User: What surface does this nanobody cover on its target, the bacterial small ribosomal subunit protein bS16?

Target: MSVKIRLKRMGSKKRPFYRMVVADERAPRDGRYIEEIGYYNPLTKDLKLDNEKAQSWIGNGAQPTDTARALLKKSGAIN

Starting nanobody: QVQLQESGGGLVQPGGSLRLSCAASGFTGDIYVESWVRQAPGEGREWVSVIRSEDDGTYYVDSVKGRFTIARDNVKNTLYLLMDSLKSDDTAVYYCAKGVRESDGKYTFYWGQGTQVTVSS

Predicted complex (target, then binder):
Amino acid sequence: MSVKIRLKRMGSKKRPFYRMVVADERAPRDGRYIEEIGYYNPLTKDLKLDNEKAQSWIGNGAQPTDTARALLKKSGAIN
Amino acid sequence: QVQLQESGGGLVQPGGSLRLSCAASGFTGDIYVESWVRQAPGEGREWVSVIRSEDDGTYYVDSVKGRFTIARDNVKNTLYLLMDSLKSDDTAVYYCAKGVRESDGKYTFYWGQGTQVTVSS
Repeated sequence: MSVKIRLKRMGSKKRPFYRMVVADERAPRDGRYIEEIGYYNPLTKDLKLDNEKAQSWIGNGAQPTDTARALLKKSGAIN
Repeated sequence: QVQLQESGGGLVQPGGSLRLSCAASGFTGDIYVESWVRQAPGEGREWVSVIRSEDDGTYYVDSVKGRFTIARDNVKNTLYLLMDSLKSDDTAVYYCAKGVRESDGKYTFYWGQGTQVTVSS
């Protein structure tokens, strides 16, 4: 059993906005989370992630989803 | 030197209660998350409960909601897990784990040694 780093939708379908969060793998995508890493606005392309916090959670067993991994690579948190 | 010491585990019957404590010392950075993590025999680690220092928000894994309460006493530097209505599935080693933002900006997790909780009839 593990925790995931994934996107939690905060906006609407027409105005999406995402928080990147650490959550239990069994938790609903848009449900409760353990911790927050940052955010991504796909309309403006504004991306703000705490790279060192993300690295620490990954080092303690958190696994990014594919979409979170792509953003973490853009931000420089992972290669 | 950072130290986390868990206590309060033991053998209890189903339906019973325990209070786990985690005494902390030696922290020089900013604690940003305080948590209880458990590991049952042959299982991976499960994050049971969390307090986020930023907003004092709490998290509970679904299997313990309504039965467990996480609490912090800042005067004693102690984190608690109040466990009620215990079930055999709660049997595990319970670890205190705290995330710290160090003064140099690095994030470090510190882990205690664990305390055994056994729920059996």

Reply: It covers the target's Ile34 and Glu35 on a strand, the adjoining loop at Arg32 and Tyr33, and a helix face running from Glu52 through Trp57 to Asn60. Both the CDR loops and the framework take part. Numbering is sequential along each chain, with no antibody scheme. All structures and binding outcomes here are computed, not measured.

User: The first step changes the binder's tyrosine 59 to leucine and tyrosine 107 to lysine. Tyr59 rests on target Ile34, while Tyr107 lies against target Asp50, Glu52 and Lys53, hydrogen bonding to Asp50 and, through its backbone, Ser56. Does the variant gain or lose affinity?

Reply: It loses a great deal of predicted affinity, and no reliable pose emerges. Removing two aromatic rings probably strips away useful packing, though their shares cannot be separated. The starting design remains the incumbent, the best so far, on which the next step builds.

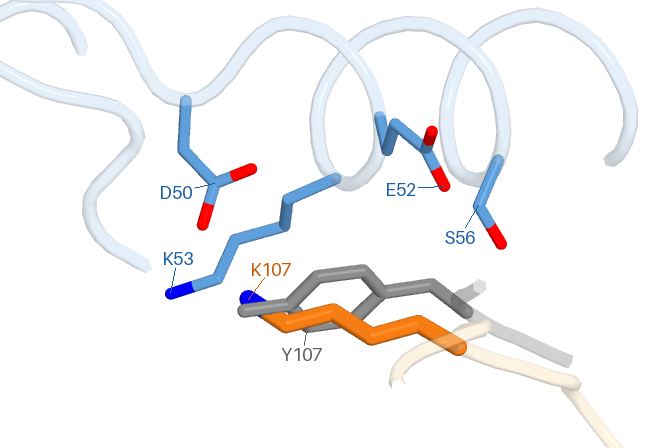
Tyrosine 107 to lysine is overlaid on the earlier pose, with the old side chain gray, the new one orange, and target Asp50, Glu52, Lys53 and Ser56 blue. These views use one predicted model apiece and draw its polar contacts as dashes; some don't hold up in repeat predictions, and the text doesn't count them.

User: Is binding preserved with valine 50 to isoleucine and arginine 52 to leucine, both in CDR2? Val50 touches target Ile34, and Arg52 leans on target Tyr33 and hydrogen bonds to its backbone.

Reply: No, predicted binding is reduced, and the pose is uncertain. Leucine cannot make arginine's hydrogen bond, and isoleucine may crowd target Ile34, so either could be responsible.

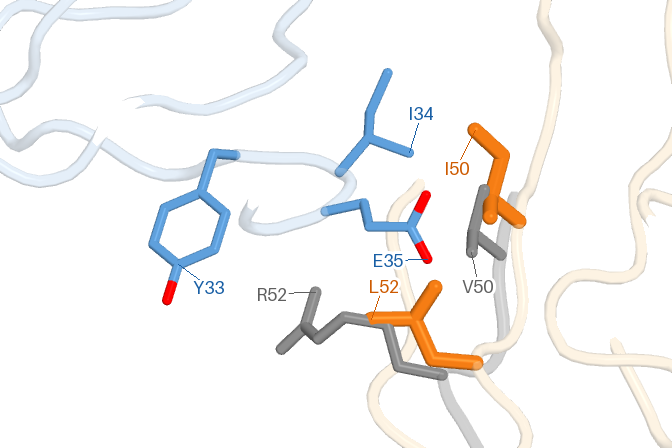
Arginine 52 to leucine and valine 50 to isoleucine appear beside target Tyr33, Ile34 and Glu35.

User: Is isoleucine 31 to threonine with arginine 52 to glutamate an improvement or a regression? Ile31, in CDR1, has no stable contact, and Arg52 holds target Tyr33.

Reply: A large predicted regression, with no dependable pose. One plausible cause is the negative charge introduced near target Glu35.

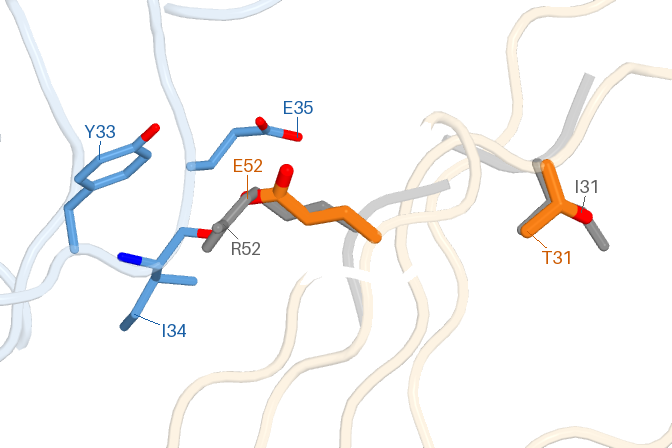
Arginine 52 to glutamate and isoleucine 31 to threonine are overlaid on the earlier pose near target Tyr33, Ile34 and Glu35.

User: Next come valine 33 to tryptophan and glycine 105 to histidine. Val33 grazes target Glu35 and Trp57, and Gly105, in CDR3, grazes target Glu52. Does affinity rise or fall?

Reply: It is predicted to fall. Both mutations add bulk where room may be limited, but without a settled pose that is conjecture.

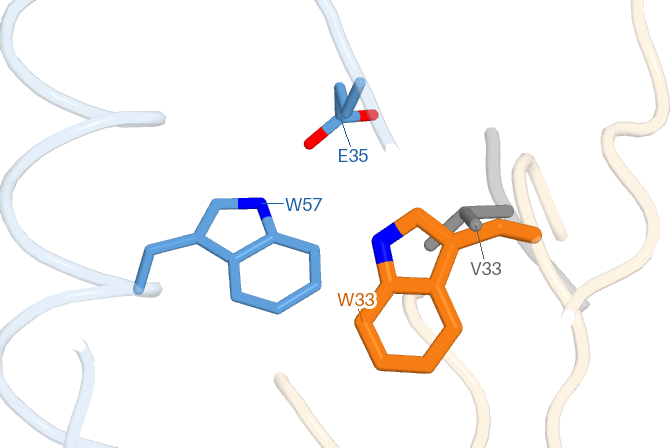
Valine 33 to tryptophan is shown with target Glu35 and Trp57.

User: Does binding survive glycine 105 to glutamate with tyrosine 107 to threonine? Gly105 just reaches target Glu52, and Tyr107 spans target Asp50, Glu52, Lys53 and Ser56.

Reply: No, modelled binding drops sharply, and the binder cannot be placed reliably. Threonine probably covers less of the helix, and glutamate may be repelled by target Glu52.

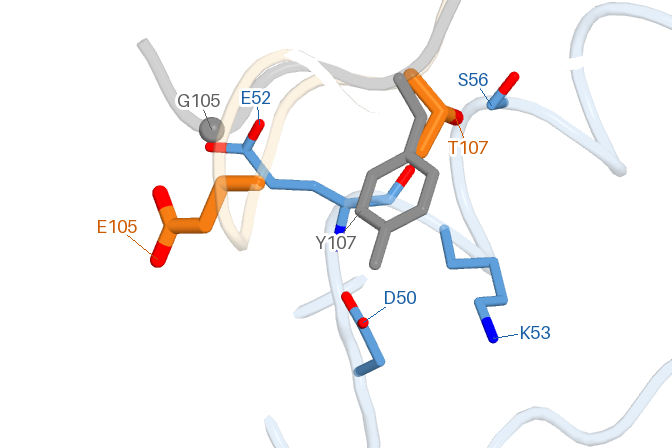
Tyrosine 107 to threonine and glycine 105 to glutamate are overlaid on the earlier pose beside target Asp50, Glu52, Lys53 and Ser56.

User: How does glycine 57 to tyrosine compare with the incumbent? This CDR2 glycine makes no lasting contact.

Reply: It is a predicted improvement and becomes the incumbent. Tyr57 hydrogen bonds to the backbone of target Tyr33. The binder's Arg52 leaves that residue and gains a salt bridge with target Glu36, while the binder's Glu54 no longer sits near the like charge of target Glu35. The benefit may come from this rearrangement as much as from the new bond.

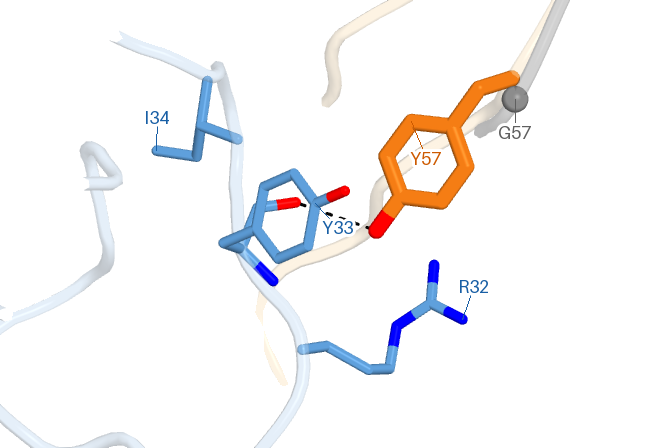
Glycine 57 to tyrosine is shown with target Arg32, Tyr33 and Ile34.

User: Tell me whether threonine 58 to glutamine with glycine 105 to arginine gains or loses affinity. Thr58 has a backbone hydrogen bond to target Arg32, and Gly105 brushes target Glu52.

Reply: It loses predicted affinity. Arginine might seem a natural partner for target Glu52, but there is no trustworthy pose, and contacts do not explain the loss.

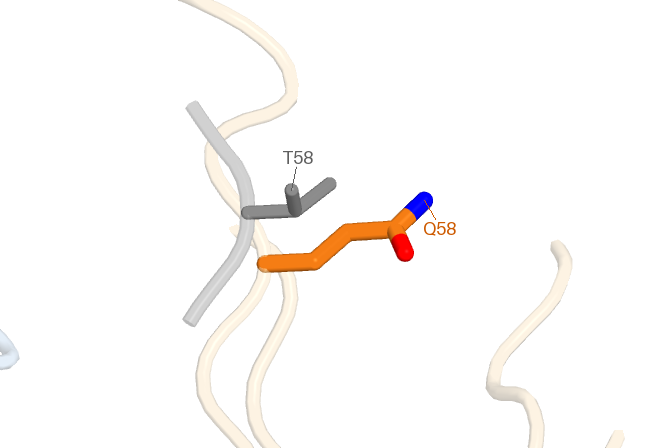
Threonine 58 to glutamine is shown with no target residue close enough to draw.

User: Is binding preserved with arginine 52 to lysine and tyrosine 107 to phenylalanine? Arg52 now forms salt bridges with target Glu35 and Glu36, and Tyr107 still bonds to target Asp50 and Ser56.

Reply: No, it is predicted to weaken. Lys52 only skims target Ile34 and Glu35. Phe107 stays against target Glu52 and Lys53 but makes neither hydrogen bond. Keeping just the charge at one site and the ring at the other is apparently insufficient.

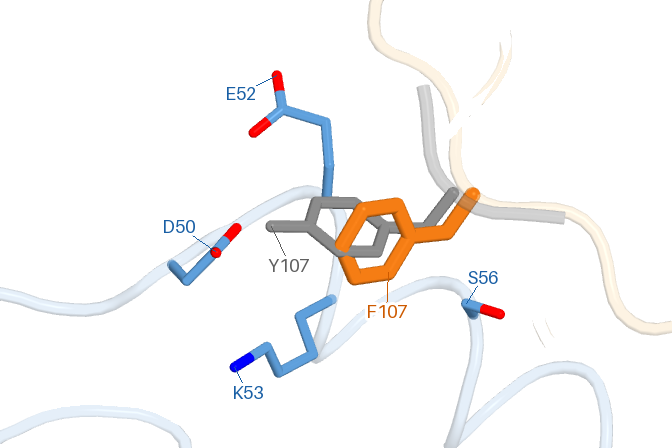
Tyrosine 107 to phenylalanine appears with target Asp50, Glu52, Lys53 and Ser56.

User: Take isoleucine 31 to threonine with aspartate 55 to asparagine. Neither original residue has a regular target partner. Improvement or regression?

Reply: Neither; it is predicted to perform on par, and the incumbent stays. The new residues make no steady contacts either. This tolerance suggests that Glu52 was the binder's main problem when paired with Thr31 earlier.

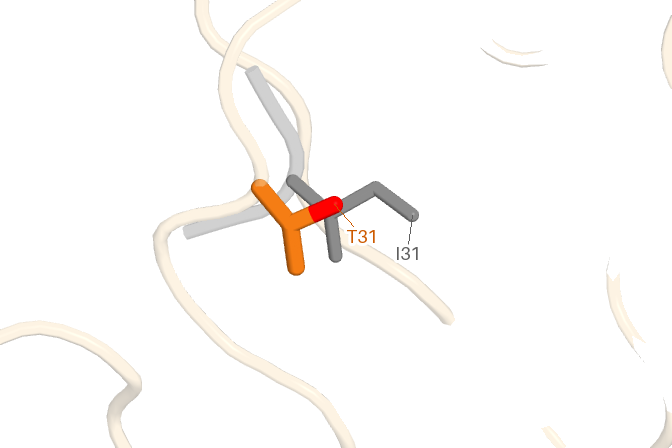
Isoleucine 31 to threonine is shown without target residues, none being close enough.

User: What happens to affinity with valine 50 to methionine and phenylalanine 109 to tyrosine? Val50 sits on target Ile34, and Phe109, in CDR3, on target Trp57 and Asn60.

Reply: Computed affinity falls steeply, leaving no clear pose. These largely hydrophobic contacts may have little room for a longer chain or an added hydroxyl, though neither mutation is tested alone.

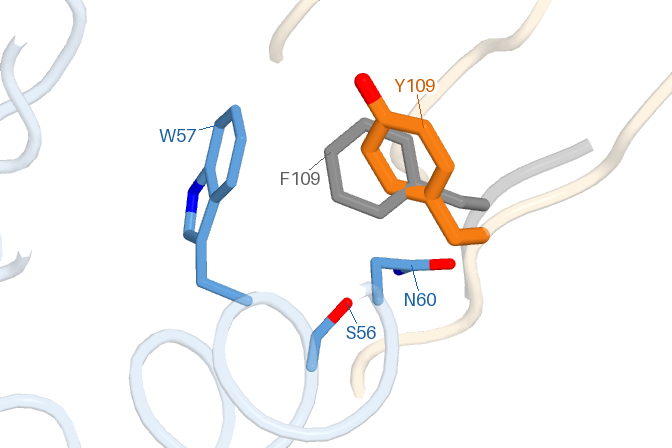
Phenylalanine 109 to tyrosine is shown with target Ser56, Trp57 and Asn60.

User: Does binding hold with tyrosine 57 to lysine and tyrosine 59 to leucine? Tyr57 bonds to the backbone of target Tyr33, and Tyr59 covers target Ile34.

Reply: No, predicted binding is greatly reduced, and the pose is unresolved. Both variants containing Leu59 fare badly, hinting that the ring matters, but each carries a second mutation.

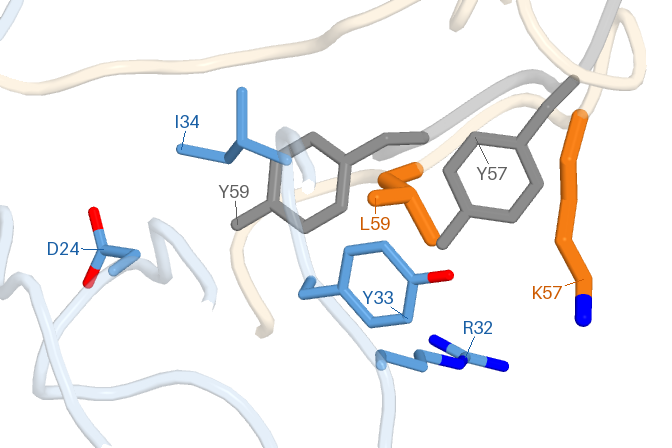
Tyrosine 59 to leucine and tyrosine 57 to lysine appear with target Asp24, Arg32, Tyr33 and Ile34.

User: And tyrosine 57 to arginine alone, replacing that same partner of target Tyr33: better or worse than the incumbent?

Reply: Worse, by prediction. Arg57 keeps the hydrogen bond and even adds packing against target Tyr33, so the contacts do not account for the result.

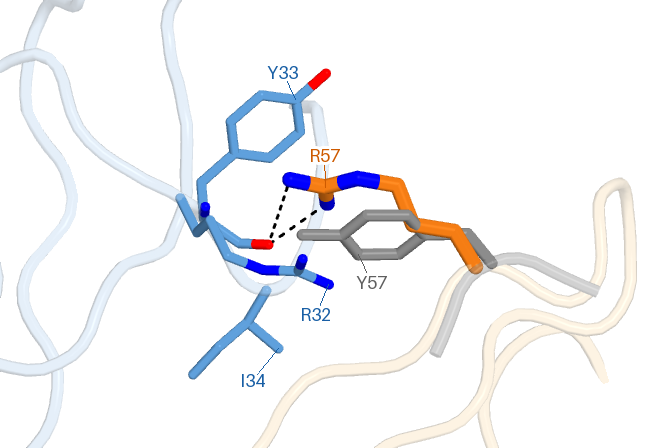
Tyrosine 57 to arginine is shown with target Arg32, Tyr33 and Ile34.

User: Does valine 33 to arginine with threonine 108 to valine gain or lose affinity? Val33 lightly contacts target Glu35 and Trp57, as Thr108 does target Ser56.

Reply: It gains predicted affinity, and both mutations enter the incumbent. Arg33 forms a salt bridge with target Glu35, while Val108 still only brushes target Ser56. The bridge plausibly outweighs several costs: Arg33 is near the target's positive Lys53, and the binder's Tyr32, Arg52 and Tyr57 lose their respective contacts with target Glu35, Glu36 and Tyr33.

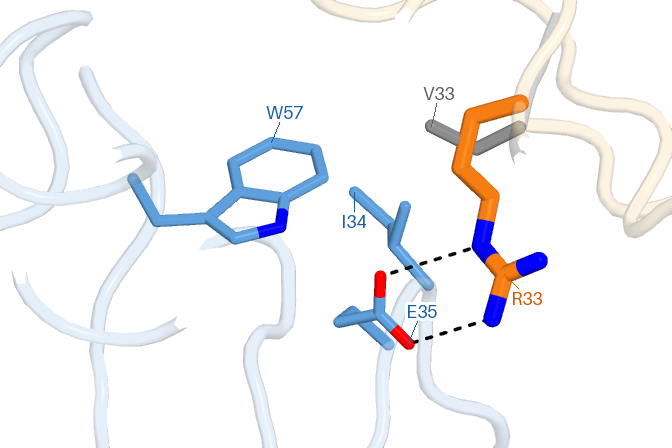
Valine 33 to arginine appears with target Ile34, Glu35 and Trp57.

User: Is binding preserved with aspartate 56 to glycine in CDR2 and glycine 99 to leucine in CDR3? Neither position consistently touches the target.

Reply: Preserved and improved in the prediction, so both are carried forward. Leu99 settles against target Trp57, while Gly56 has no stable partner. The binder's Tyr32 also gains packing and a hydrogen bond with target Lys53, and its Arg45 bonds to the backbone of target Asn60. Covering the tryptophan with a nonpolar side chain is a likely benefit, though Gly56 may contribute.

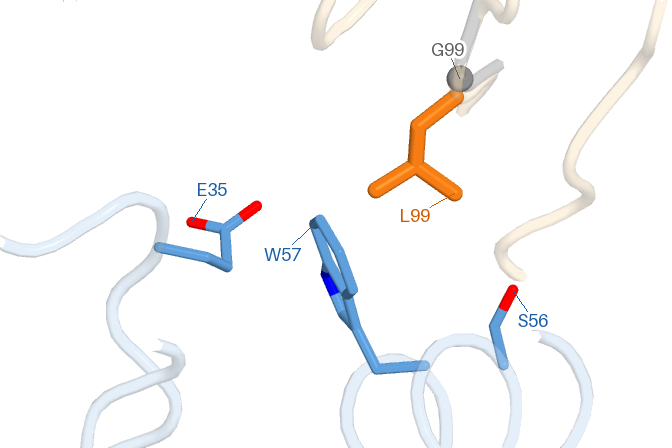
Glycine 99 to leucine is shown with target Glu35, Ser56 and Trp57.

User: Is arginine 33 to tyrosine an improvement or a regression? Arg33 pairs with target Glu35 and lies near target Lys53.

Reply: A large predicted regression. The new tyrosine touches and hydrogen bonds to target Glu35, and the binder's Tyr57 regains its bond to the target backbone. Since this mutation stands alone, it suggests that a neutral hydrogen bond cannot replace the charge pair here.

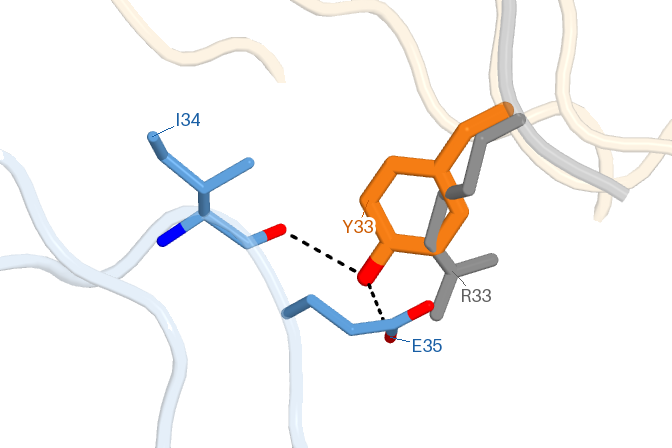
Arginine 33 to tyrosine appears with target Ile34 and Glu35.

User: Which way does affinity move with leucine 99 to arginine and aspartate 104 to serine? Leu99 rests on target Trp57, and Asp104 has no persistent contact.

Reply: Far downward, as modelled. Arg99 still contacts target Trp57, bonds to Ser56 and forms a salt bridge with Glu35. But the binder's Arg33 loses its own bridge to that glutamate, and its Tyr32 lets go of target Lys53. Despite other new contacts at target Ile34 and Glu35, the two arginines may be competing for one acid.

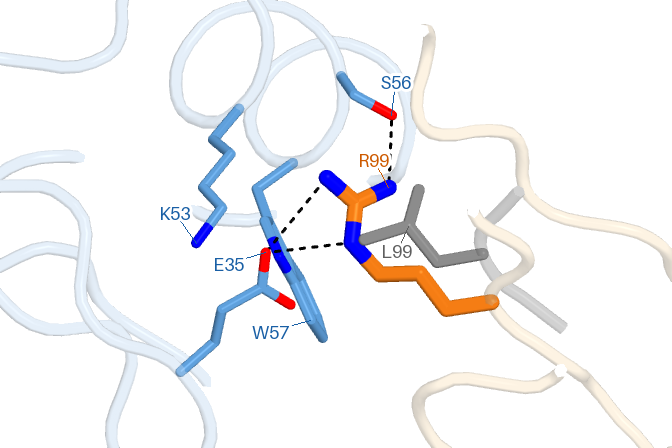
Leucine 99 to arginine is shown with target Glu35, Lys53, Ser56 and Trp57.

User: Is binding retained with tyrosine 107 to leucine alone? Tyr107 bonds to target Asp50 and Ser56 and lies across Glu52 and Lys53.

Reply: No, predicted binding is much weaker. Leu107 keeps target Lys53 and the backbone bond to Ser56, but loses Asp50 and Glu52. The binder's Leu99 and Arg45 also lose their holds on target Trp57 and Asn60. Tyrosine's ring and hydroxyl probably help seat the binder along the whole helix.

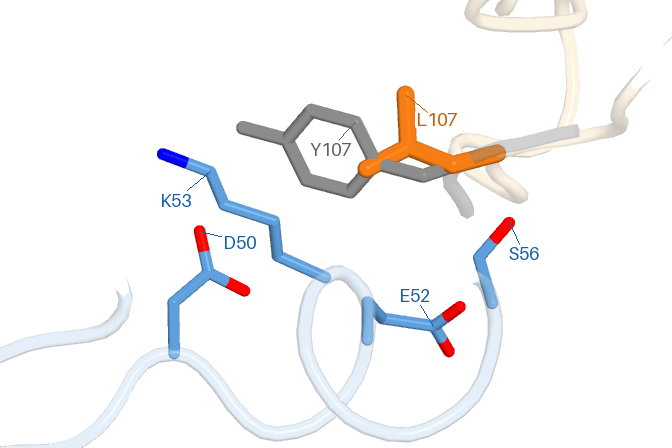
Tyrosine 107 to leucine appears with target Asp50, Glu52, Lys53 and Ser56.

User: How does arginine 52 to leucine compare on its own? In this incumbent, Arg52 has no consistent target contact.

Reply: It is a severe predicted regression, without a reliable pose. Direct contacts do not explain it. Arginine may support the CDR2 loop or offer favorable charge near target Glu35 and Glu36, although the earlier lysine variant hints that charge may not be everything.

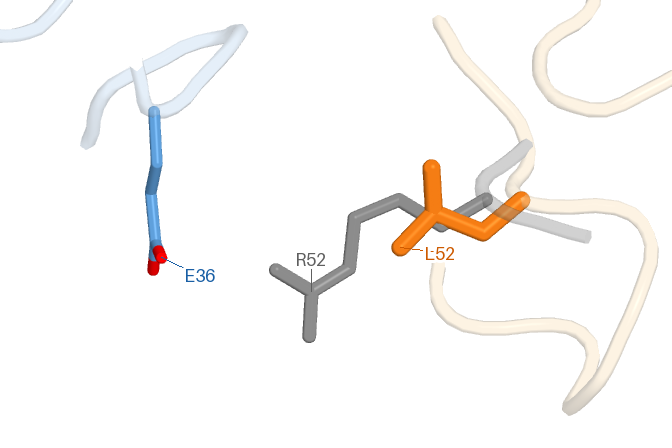
Arginine 52 to leucine is overlaid on the earlier pose near target Glu36.

User: Does tyrosine 32 to tryptophan with arginine 101 to lysine gain or lose affinity? Tyr32 touches and hydrogen bonds to target Lys53, while Arg101 has no steady partner.

Reply: It gains predicted affinity and becomes the incumbent. Trp32 lies against target Lys53 and hydrogen bonds to target Glu35, and Lys101 remains unengaged. Target Arg32 also gains a backbone hydrogen bond from the binder's Tyr60 and a salt bridge from its Asp62. The larger ring may help by linking the target's helix and strand, though its effect is not isolated.

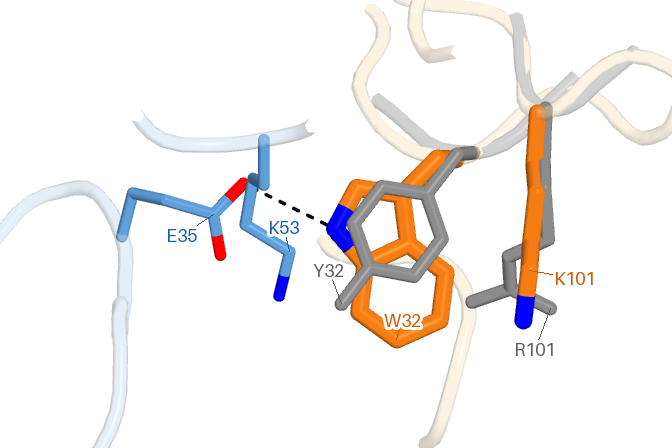
Tyrosine 32 to tryptophan and arginine 101 to lysine are shown with target Glu35 and Lys53.

User: Which design is best overall?

Reply: This incumbent, which is predicted to bind far better than the start and has a confidently modelled interface. It carries Trp32, Arg33, Gly56, Tyr57, Leu99, Lys101 and Val108.

Final nanobody: QVQLQESGGGLVQPGGSLRLSCAASGFTGDIWRESWVRQAPGEGREWVSVIRSEDGYTYYVDSVKGRFTIARDNVKNTLYLLMDSLKSDDTAVYYCAKLVKESDGKYVFYWGQGTQVTVSS

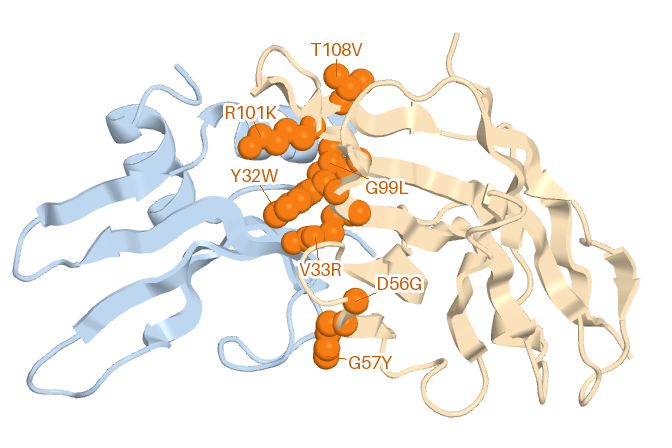
The whole final complex shows the target in pale blue, the binder in pale orange, and side chains that differ from the start as orange spheres.

User: What does this target want from a binder?

Reply: The predictions favor a hydrophobic center with well-placed polar partners around it. The binder's Trp47, Val50 and Tyr59 cover target Ile34, while its Trp47, Leu99 and Phe109 cover target Trp57. At the edges, framework Glu46 and Asp62 pair with target Arg26 and Arg32, and framework Arg45 and Trp111 hydrogen bond to target Asn60.

Single mutations give the clearest preferences in the binder: arginine at 33 to pair with target Glu35, tyrosine at 107 to reach target Asp50 and cover the helix, tyrosine at 57, and arginine at 52, which returns to target Tyr33 in the final model. Tryptophan at 32 and leucine at 99 are favored too, but only as parts of paired mutations.

The predictions argue against removing the charge at binder position 33 or 52, or the ring at 107. More tentatively, they discourage enlarging 50, 105 or 109, losing the ring at 59, and adding an arginine at 99 that competes for target Glu35.